Q: What surface of the target does the binder cover?

A: The target is ferrochelatase from Micrococcales. A helical minibinder lies across its helices, loops and strands, covering aromatic and aliphatic side chains interspersed with arginines. All structures and outcomes here are computed predictions, not measurements.

Q: The target sequence is: MSDTTSDPQILVRGATPAAASGPEHVEVPVAYDAILLAGFGGPEGQDDVIPFLRNVTRGRGIPEERLEEVAHHYRHFGGVSPINAQNRALKAAMEAELARRGIDLPVLWGNRNWAPYLTEAVTEAQERGFSNLIAIATSAYSSFSSCRQYREDFAAALDATGLEGRLRIDKVRQFFDHPAS

The starting binder, our first incumbent, is: MSLFEDFVEKIEDGESKKEIRESLKEIYETGDDEEIDFANSFIENFAFSPEDYKERFIIIRAVIDYIKKR

Predicted structure:
Amino acid sequence: MSDTTSDPQILVRGATPAAASGPEHVEVPVAYDAILLAGFGGPEGQDDVIPFLRNVTRGRGIPEERLEEVAHHYRHFGGVSPINAQNRALKAAMEAELARRGIDLPVLWGNRNWAPYLTEAVTEAQERGFSNLIAIATSAYSSFSSCRQYREDFAAALDATGLEGRLRIDKVRQFFDHPAS
Amino acid sequence: MSLFEDFVEKIEDGESKKEIRESLKEIYETGDDEEIDFANSFIENFAFSPEDYKERFIIIRAVIDYIKKR
């Protein structure tokens, strides 16, 4: 009865029709239980800047002196990023819009590099009995390496929580994210 | 100087979005992983404005339409 095109398959390829030339798509459609809003994360004060930069560069062995050089630029802007507040507002707005449309689809939120972390979001998904999440990255600029890093961080979060093979996360491929020229 | 430092100076100096995007593109094409990580963190946190947030929300509403529709 249901064909494979009614649902998440199109959204996993992640594009408006004009941008839907992606290389891969989900072969078997999945009824998603919740949206995972996935953000980059950012510091919320001066004392957050260095710990945040350690998260961003985890595993690369960056000397503390170099982190401090980069942190100087963050502190130039006050050491507070609007990104977490904006993603929190976006989550609330998505929830309101889904409710307005009568769509029962919870929205979870987790960040790659700052609280709330992706591990917390997938733990919440498990606690609520969700098995299939559709992830939407909130990055303002999409790049090939950025898309790969989100998928790697989803996999790492599943591994760290012991949910690999038990919780499925599919990512929406790049969607339009540009101002009117 | 480093590609990252050139990029961040453009943002600090208030150069056009086009010039900032071109600098970021150069980092993605020729930078190492460290420079790419720093550039991504900085652009995500400081280089986009409230207008960019509105566009992001419009796009996400379109994704919701896709989920509901097909």
């Amino acid at each position: 009865m249901s064909d494979t095109t009614s649902d998440p398959q199109i959204l996993v390829r992640g594009a408006t029709p004009a941008a839907a030339s992606g290389p891969e798509h989900v072969e078997v459609p999945v009824a998603y239980d919740a949206i995972l809003l996935a953000g980059f994360g950012g510091p919320e004060g001066q004392d957050d800047v260095i710990p945040f930069l350690r998260n961003v560069t985890r595993g690369r062995g960056i000397p503390e002196e170099r982190l401090e050089e980069v942190a100087h630029h963050y502190r130039h802007f006050g050491g507070v990023s609007p990104i977490n507040a904006q993603n929190r507002a976006l989550k609330a707005a998505m929830e309101a819009e889904l409710a307005r449309r009568g769509i029962d689809l919870p929205v979870l939120w987790g960040n790659r590099n700052w609280a709330p972390y992706l591990t917390e979001a997938v733990t919440e998904a498990q606690e609520r009995g969700f098995s299939n999440l559709i992830a939407i990255a909130t990055s303002a600029y999409s790049s090939f390496s950025s898309c790969r890093q989100y998928r790697e961080d989803f996999a790492a979060a599943l591994d760290a929580t012991g949910l690999e093979g038990r919780l499925r996360i599919d990512k929406v491929r790049q969607f339009f994210d540009h101002p009117a020229s | 100087m480093s590609l990252f430092e050139d990029f961040v100076e453009k943002i600090e100096d208030g150069e056009s979005k086009k010039e900032i995007r071109e600098s970021l593109k150069e980092i993605y094409e020729t930078g190492d992983d460290e420079e790419i990580d720093f550039a991504n963190s900085f652009i995500e946190n400081f280089a986009f404005s409230p207008e960019d947030y509105k566009e992001r929300f419009i796009i996400i509403r379109a994704v919701i339409d896709y989920i509901k529709k097909r």

What does tyrosine in place of Glu55 do in the binder's fourth helix?

A: Predicted binding is unchanged, so the incumbent stays. The glutamate has no consistent partner, while the ring rests against target His178 and Pro179 without evident benefit.

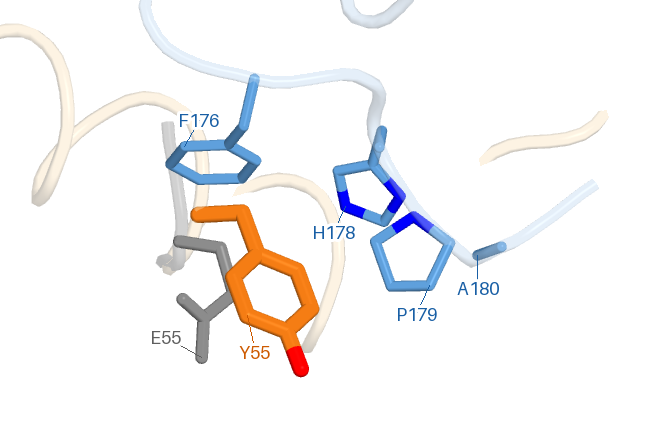
Tyrosine (orange) in place of Glu55 (gray), with target Phe176, His178 and Pro179 in blue. In every panel, a dashed line is a polar contact in that particular model; only those that persist from model to model count as bonds in the text.

Q: And proline in place of Tyr53, in the same helix?

A: It is predicted to be tolerated, but is not kept. Packing against target Gln86 disappears and the binder shifts, its Ile60 gaining target Ala93 and Glu97 while its Arg56 leaves target Thr138. These changes may offset each other.

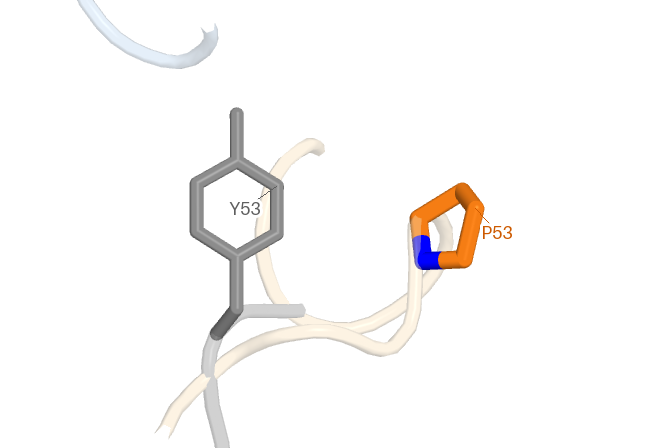
Proline in place of Tyr53, with the old binder laid onto the new pose.

Q: What about aspartate in place of Glu44, in the third helix?

A: The modelled interaction holds steady, and the incumbent remains. The shorter acid still touches target Phe40 and hydrogen-bonds to Ser139, so either length seems to serve.

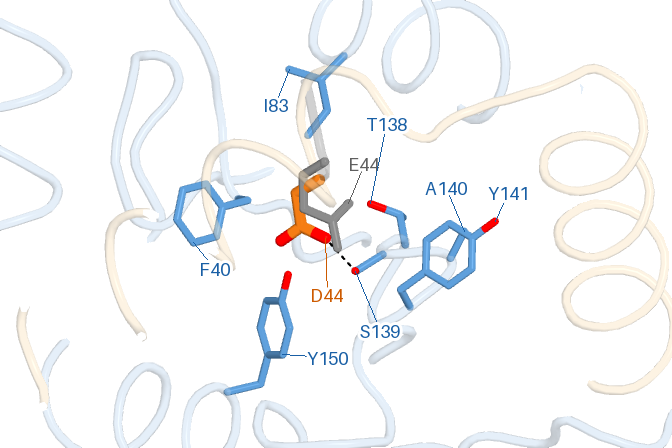
Aspartate in place of Glu44, near target Phe40 and Ser139.

Q: Next door, how does histidine in place of Asn45 fare?

A: Predicted binding is reduced, so asparagine stays. It nestles among target Phe52, Tyr74 and Ser81, hydrogen-bonding to Ser81 and the Gly41 backbone. Histidine preserves much of this, but the binder's backbone loses hydrogen bonds to target Ser81 and Tyr74. The bulkier ring may disturb a close fit.

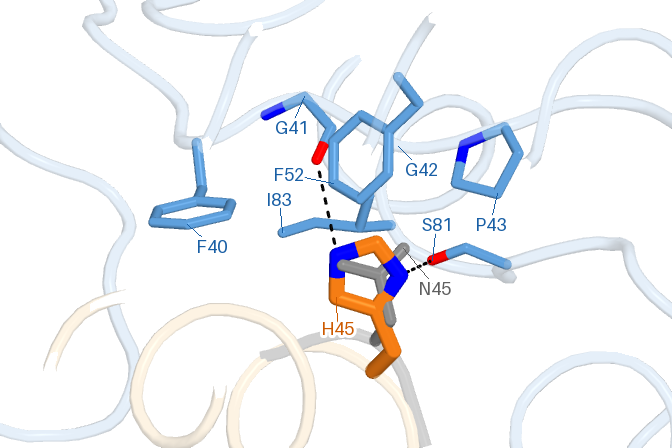
Histidine in place of Asn45, among target Gly41, Phe52 and Ser81.

Q: And asparagine in place of Arg70, at the binder's tail?

A: This design ties with the incumbent in silico and is set aside. Arginine only grazes target Asp7, and asparagine finds no lasting partner, so little appears to be at stake.

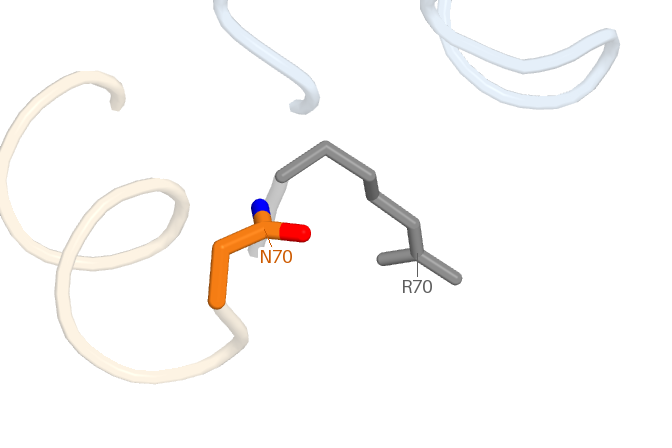
Asparagine in place of Arg70, with the old binder superimposed on the new pose.

Q: What happens with lysine in place of Asn45?

A: The modelled interaction gets weaker, and the mutation is dropped. Lysine lies against target Tyr74 and Phe77 and bonds to the Val80 backbone, giving up Gly41 and Ser81. A long amine probably cannot reproduce the bonding of a compact amide, which both donates and accepts hydrogen bonds.

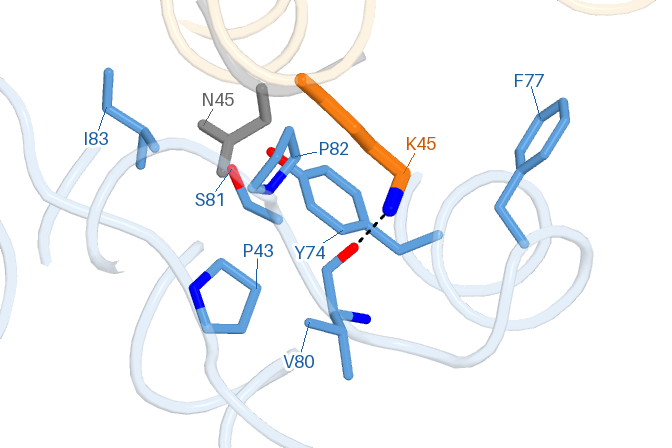
Lysine in place of Asn45, near target Tyr74, Phe77 and Val80.

Q: How about serine in place of Phe46, in the third helix, with glutamate in place of Arg70?

A: Predicted binding is unchanged, and neither is carried forward. Serine forfeits the ring's packing against target Tyr74, Phe77 and Ser81, while the tail glutamate makes no stable contact. The contacts do not explain why losing the ring costs so little.

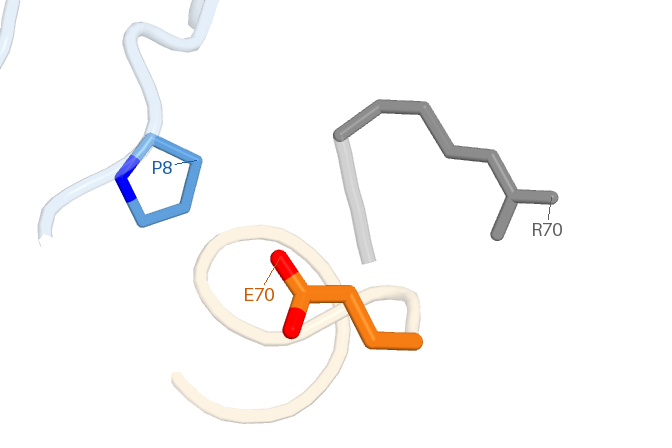
Glutamate in place of Arg70, near target Pro8, with the old binder overlaid on the new pose.

Q: In the first helix, what of leucine in place of Glu5 and aspartate in place of Glu12?

A: The pair underperforms in silico and is discarded. Both glutamates hydrogen-bond to target His73; the first also forms a salt bridge with target Arg66, and the second leans on target His76 and Phe77. Their replacements only brush this helix. Lost polar bonding, shorter reach or both could be responsible.

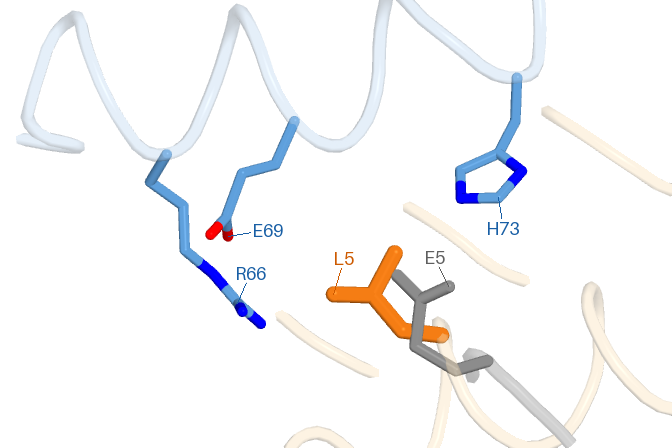
Leucine in place of Glu5, with target Arg66, Glu69 and His73.

Q: And glutamine in place of Glu12, with tyrosine in place of Asn40 in the third helix?

A: Together they are predicted to be tolerated, without displacing the incumbent. Glutamine keeps target Phe77 but loses His76 and the His73 bond. Tyrosine trades a glancing contact with target Phe40 for equally faint ones with Ser143 and Ser145.

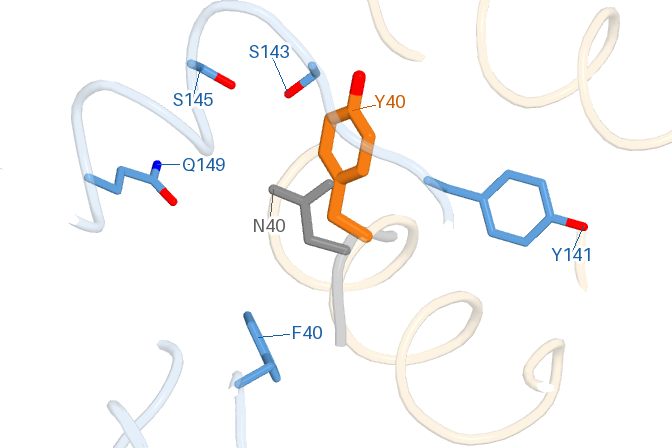
Tyrosine in place of Asn40, near target Phe40, Ser143 and Ser145.

Q: What does asparagine in place of Asp65 do in the fourth helix?

A: The modelled interaction is about as strong, and aspartate stays. A salt bridge to target Arg101 becomes a hydrogen bond, suggesting that a neutral polar partner suffices.

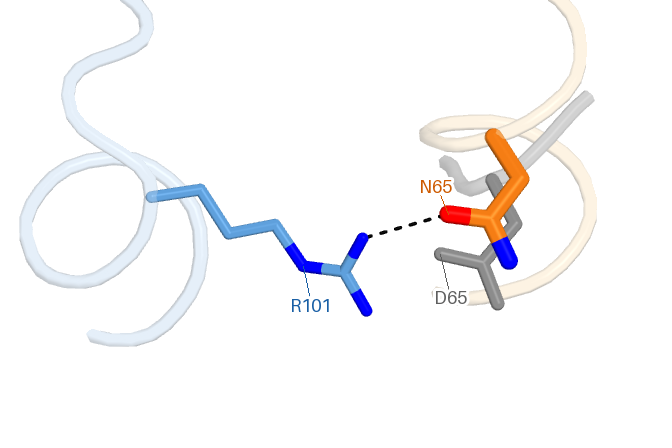
Asparagine in place of Asp65, beside target Arg101.

Q: What about tyrosine in place of Phe46, with methionine in place of Val63 in the fourth helix?

A: Predicted binding is improved, and this becomes the incumbent. Tyrosine retains the aromatic packing, adds target Val80 and Pro82, and hydrogen-bonds to the Val80 backbone, plausibly through its hydroxyl. The longer methionine keeps target Ile136 and Val172 and reaches Phe175. Either mutation could account for the gain.

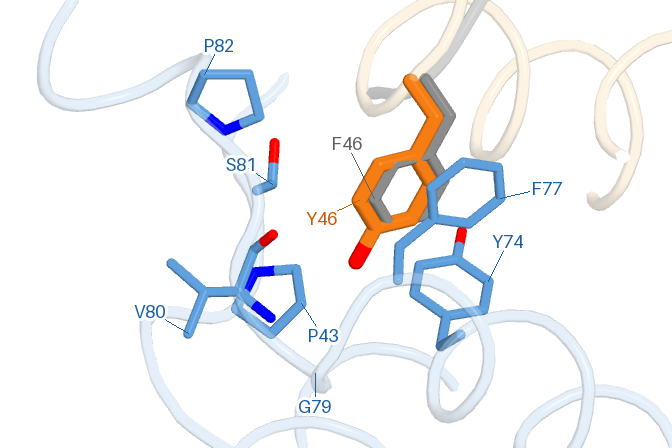
Tyrosine in place of Phe46, with target Tyr74, Phe77, Val80 and Pro82.

Q: And arginine in place of Glu5, with tryptophan in place of Glu44?

A: The combination is predicted to be severely damaging and is rejected. The incumbent's glutamates engage target Arg66 and His73, and Phe40 and Ser139, respectively. The new binder cannot be placed reliably, so repulsion from target Arg66 and crowding by tryptophan are only conjectures.

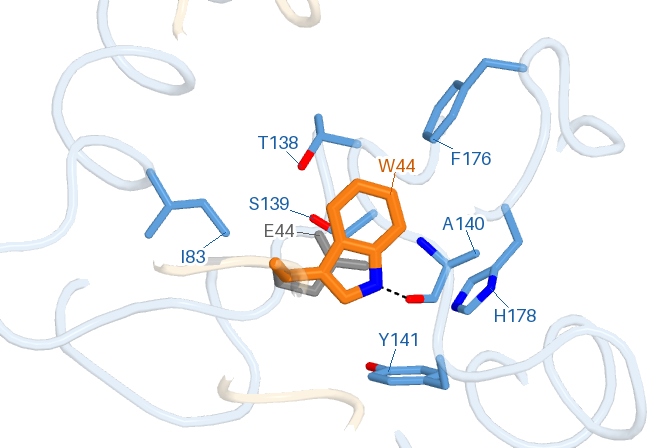
Tryptophan in place of Glu44, with target Ile83, Ser139 and Tyr141.

Q: In the fourth helix, how do isoleucine in place of Glu55 and leucine in place of Phe57 fare?

A: They underperform in silico, leaving the incumbent standing. Neither residue at binder position 55 holds a target contact. Leucine keeps target Leu90 but misses Ala93, and binder Tyr46 loses its bond to target Val80. Reduced hydrophobic coverage may matter, though the mutations' effects cannot be separated.

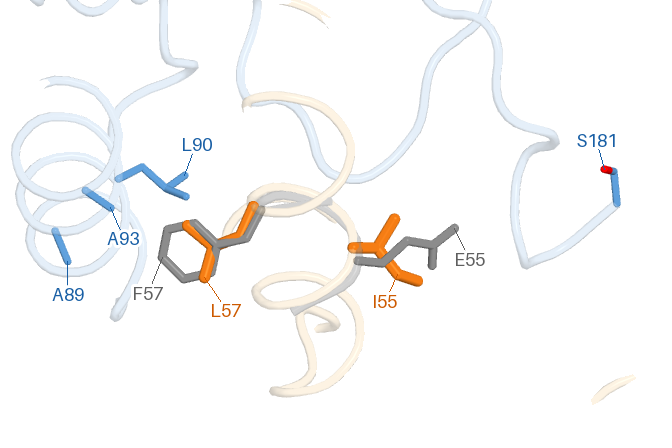
Leucine in place of Phe57 and isoleucine in place of Glu55, with target Leu90, Ala93 and Ser181.

Q: What does lysine in place of Glu12 do?

A: The modelled interaction gets stronger, and lysine joins the incumbent. It preserves the hydrogen bond to target His73 and the contacts with His76 and Phe77, and now also packs against His73. A long hydrocarbon stem with a polar tip may suit these rings; the earlier aspartate and glutamine engage them less fully.

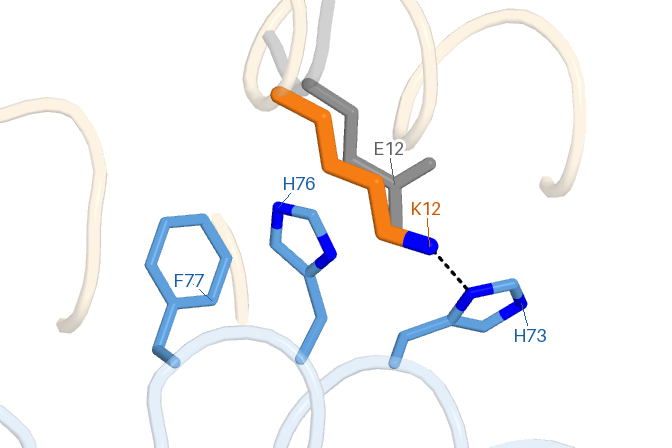
Lysine in place of Glu12, with target His73, His76 and Phe77.

Q: How about alanine in place of Ser41, in the third helix, and histidine in place of Ile67, in the fourth?

A: This design outperforms the incumbent in silico and replaces it. Alanine gives up a hydrogen bond to target Tyr74, which binder Asn45 now supplies, and adds target Phe52 to its nonpolar neighbours Phe40 and Val56. Histidine exchanges target Ile134 for Ile10 and Val12 and bonds to the Leu11 backbone. Both look chemically suitable, but neither can be credited alone.

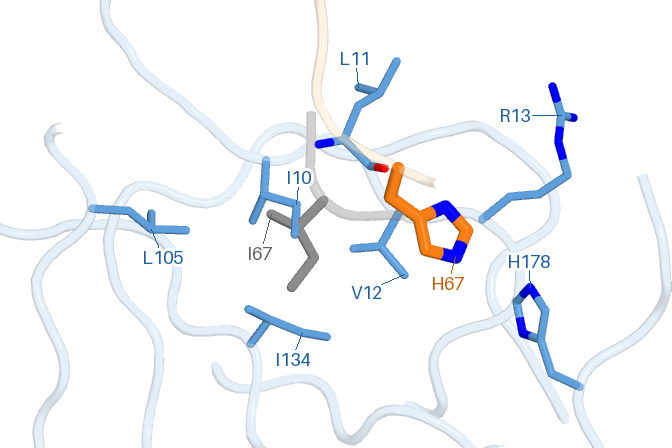
Histidine in place of Ile67, with target Ile10, Leu11 and Val12.

Q: And tyrosine in place of Asn45, with tryptophan in place of Lys68 in the tail?

A: Predicted binding is greatly reduced, and neither is kept. Tyrosine abandons the bonds to target Gly41, Tyr74 and Ser81 for the backbones of Phe77 and Val80. Tryptophan extends lysine's contact with target Ile103 to Ile10, Leu105 and Ile134. The binder shifts, and its Tyr46 loses target Tyr74 and Val80. Disruption at binder position 45 would fit the histidine and lysine results, though tryptophan may contribute.

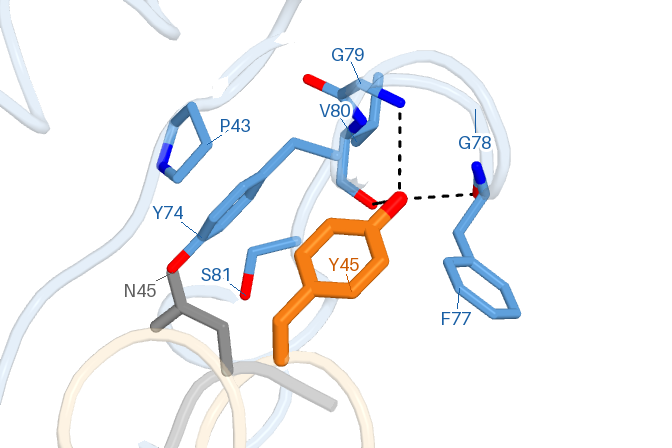
Tyrosine in place of Asn45, near target Tyr74, Phe77 and Val80.

Q: Which design is best overall?

A: The one carrying Lys12, Ala41, Tyr46, Met63 and His67. It far outperforms the start in silico, with a confidently predicted interface. Its sequence is: MSLFEDFVEKIKDGESKKEIRESLKEIYETGDDEEIDFANAFIENYAFSPEDYKERFIIIRAMIDYHKKR

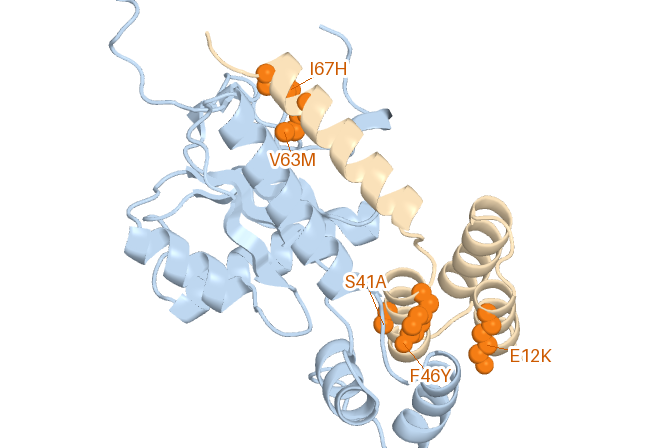
The final complex, with the target pale blue, the binder pale orange and the mutated side chains as orange spheres.

Q: What does this target want from a binder?

A: The predictions favor a compact amide at binder position 45, bonding to target Gly41, Tyr74 and Ser81. Around it, the binder's aromatic Phe38, Phe42 and Tyr46 and small Ala41 cover a largely nonpolar patch, while its acidic Asp33, Glu34 and Asp37 pair with target Arg60 and Arg66. Binder Lys12, the only gain isolated, lays a long, polar-tipped chain along the target's rings.

In the binder's fourth helix, they favor hydrophobic Phe57, Ile60, Met63 and Ile64, a polar residue at 65, and His67 bonding to a target strand. The support for Ala41, Tyr46, Met63 and His67 comes from paired mutations, and that for unmutated positions from contacts alone.

The predictions argue most clearly against larger residues at binder position 45. More tentatively, they discourage replacing Glu5, shortening residue 12, shrinking Phe57 or putting a bulky ring at 44. Extra contacts alone do not ensure better predicted binding.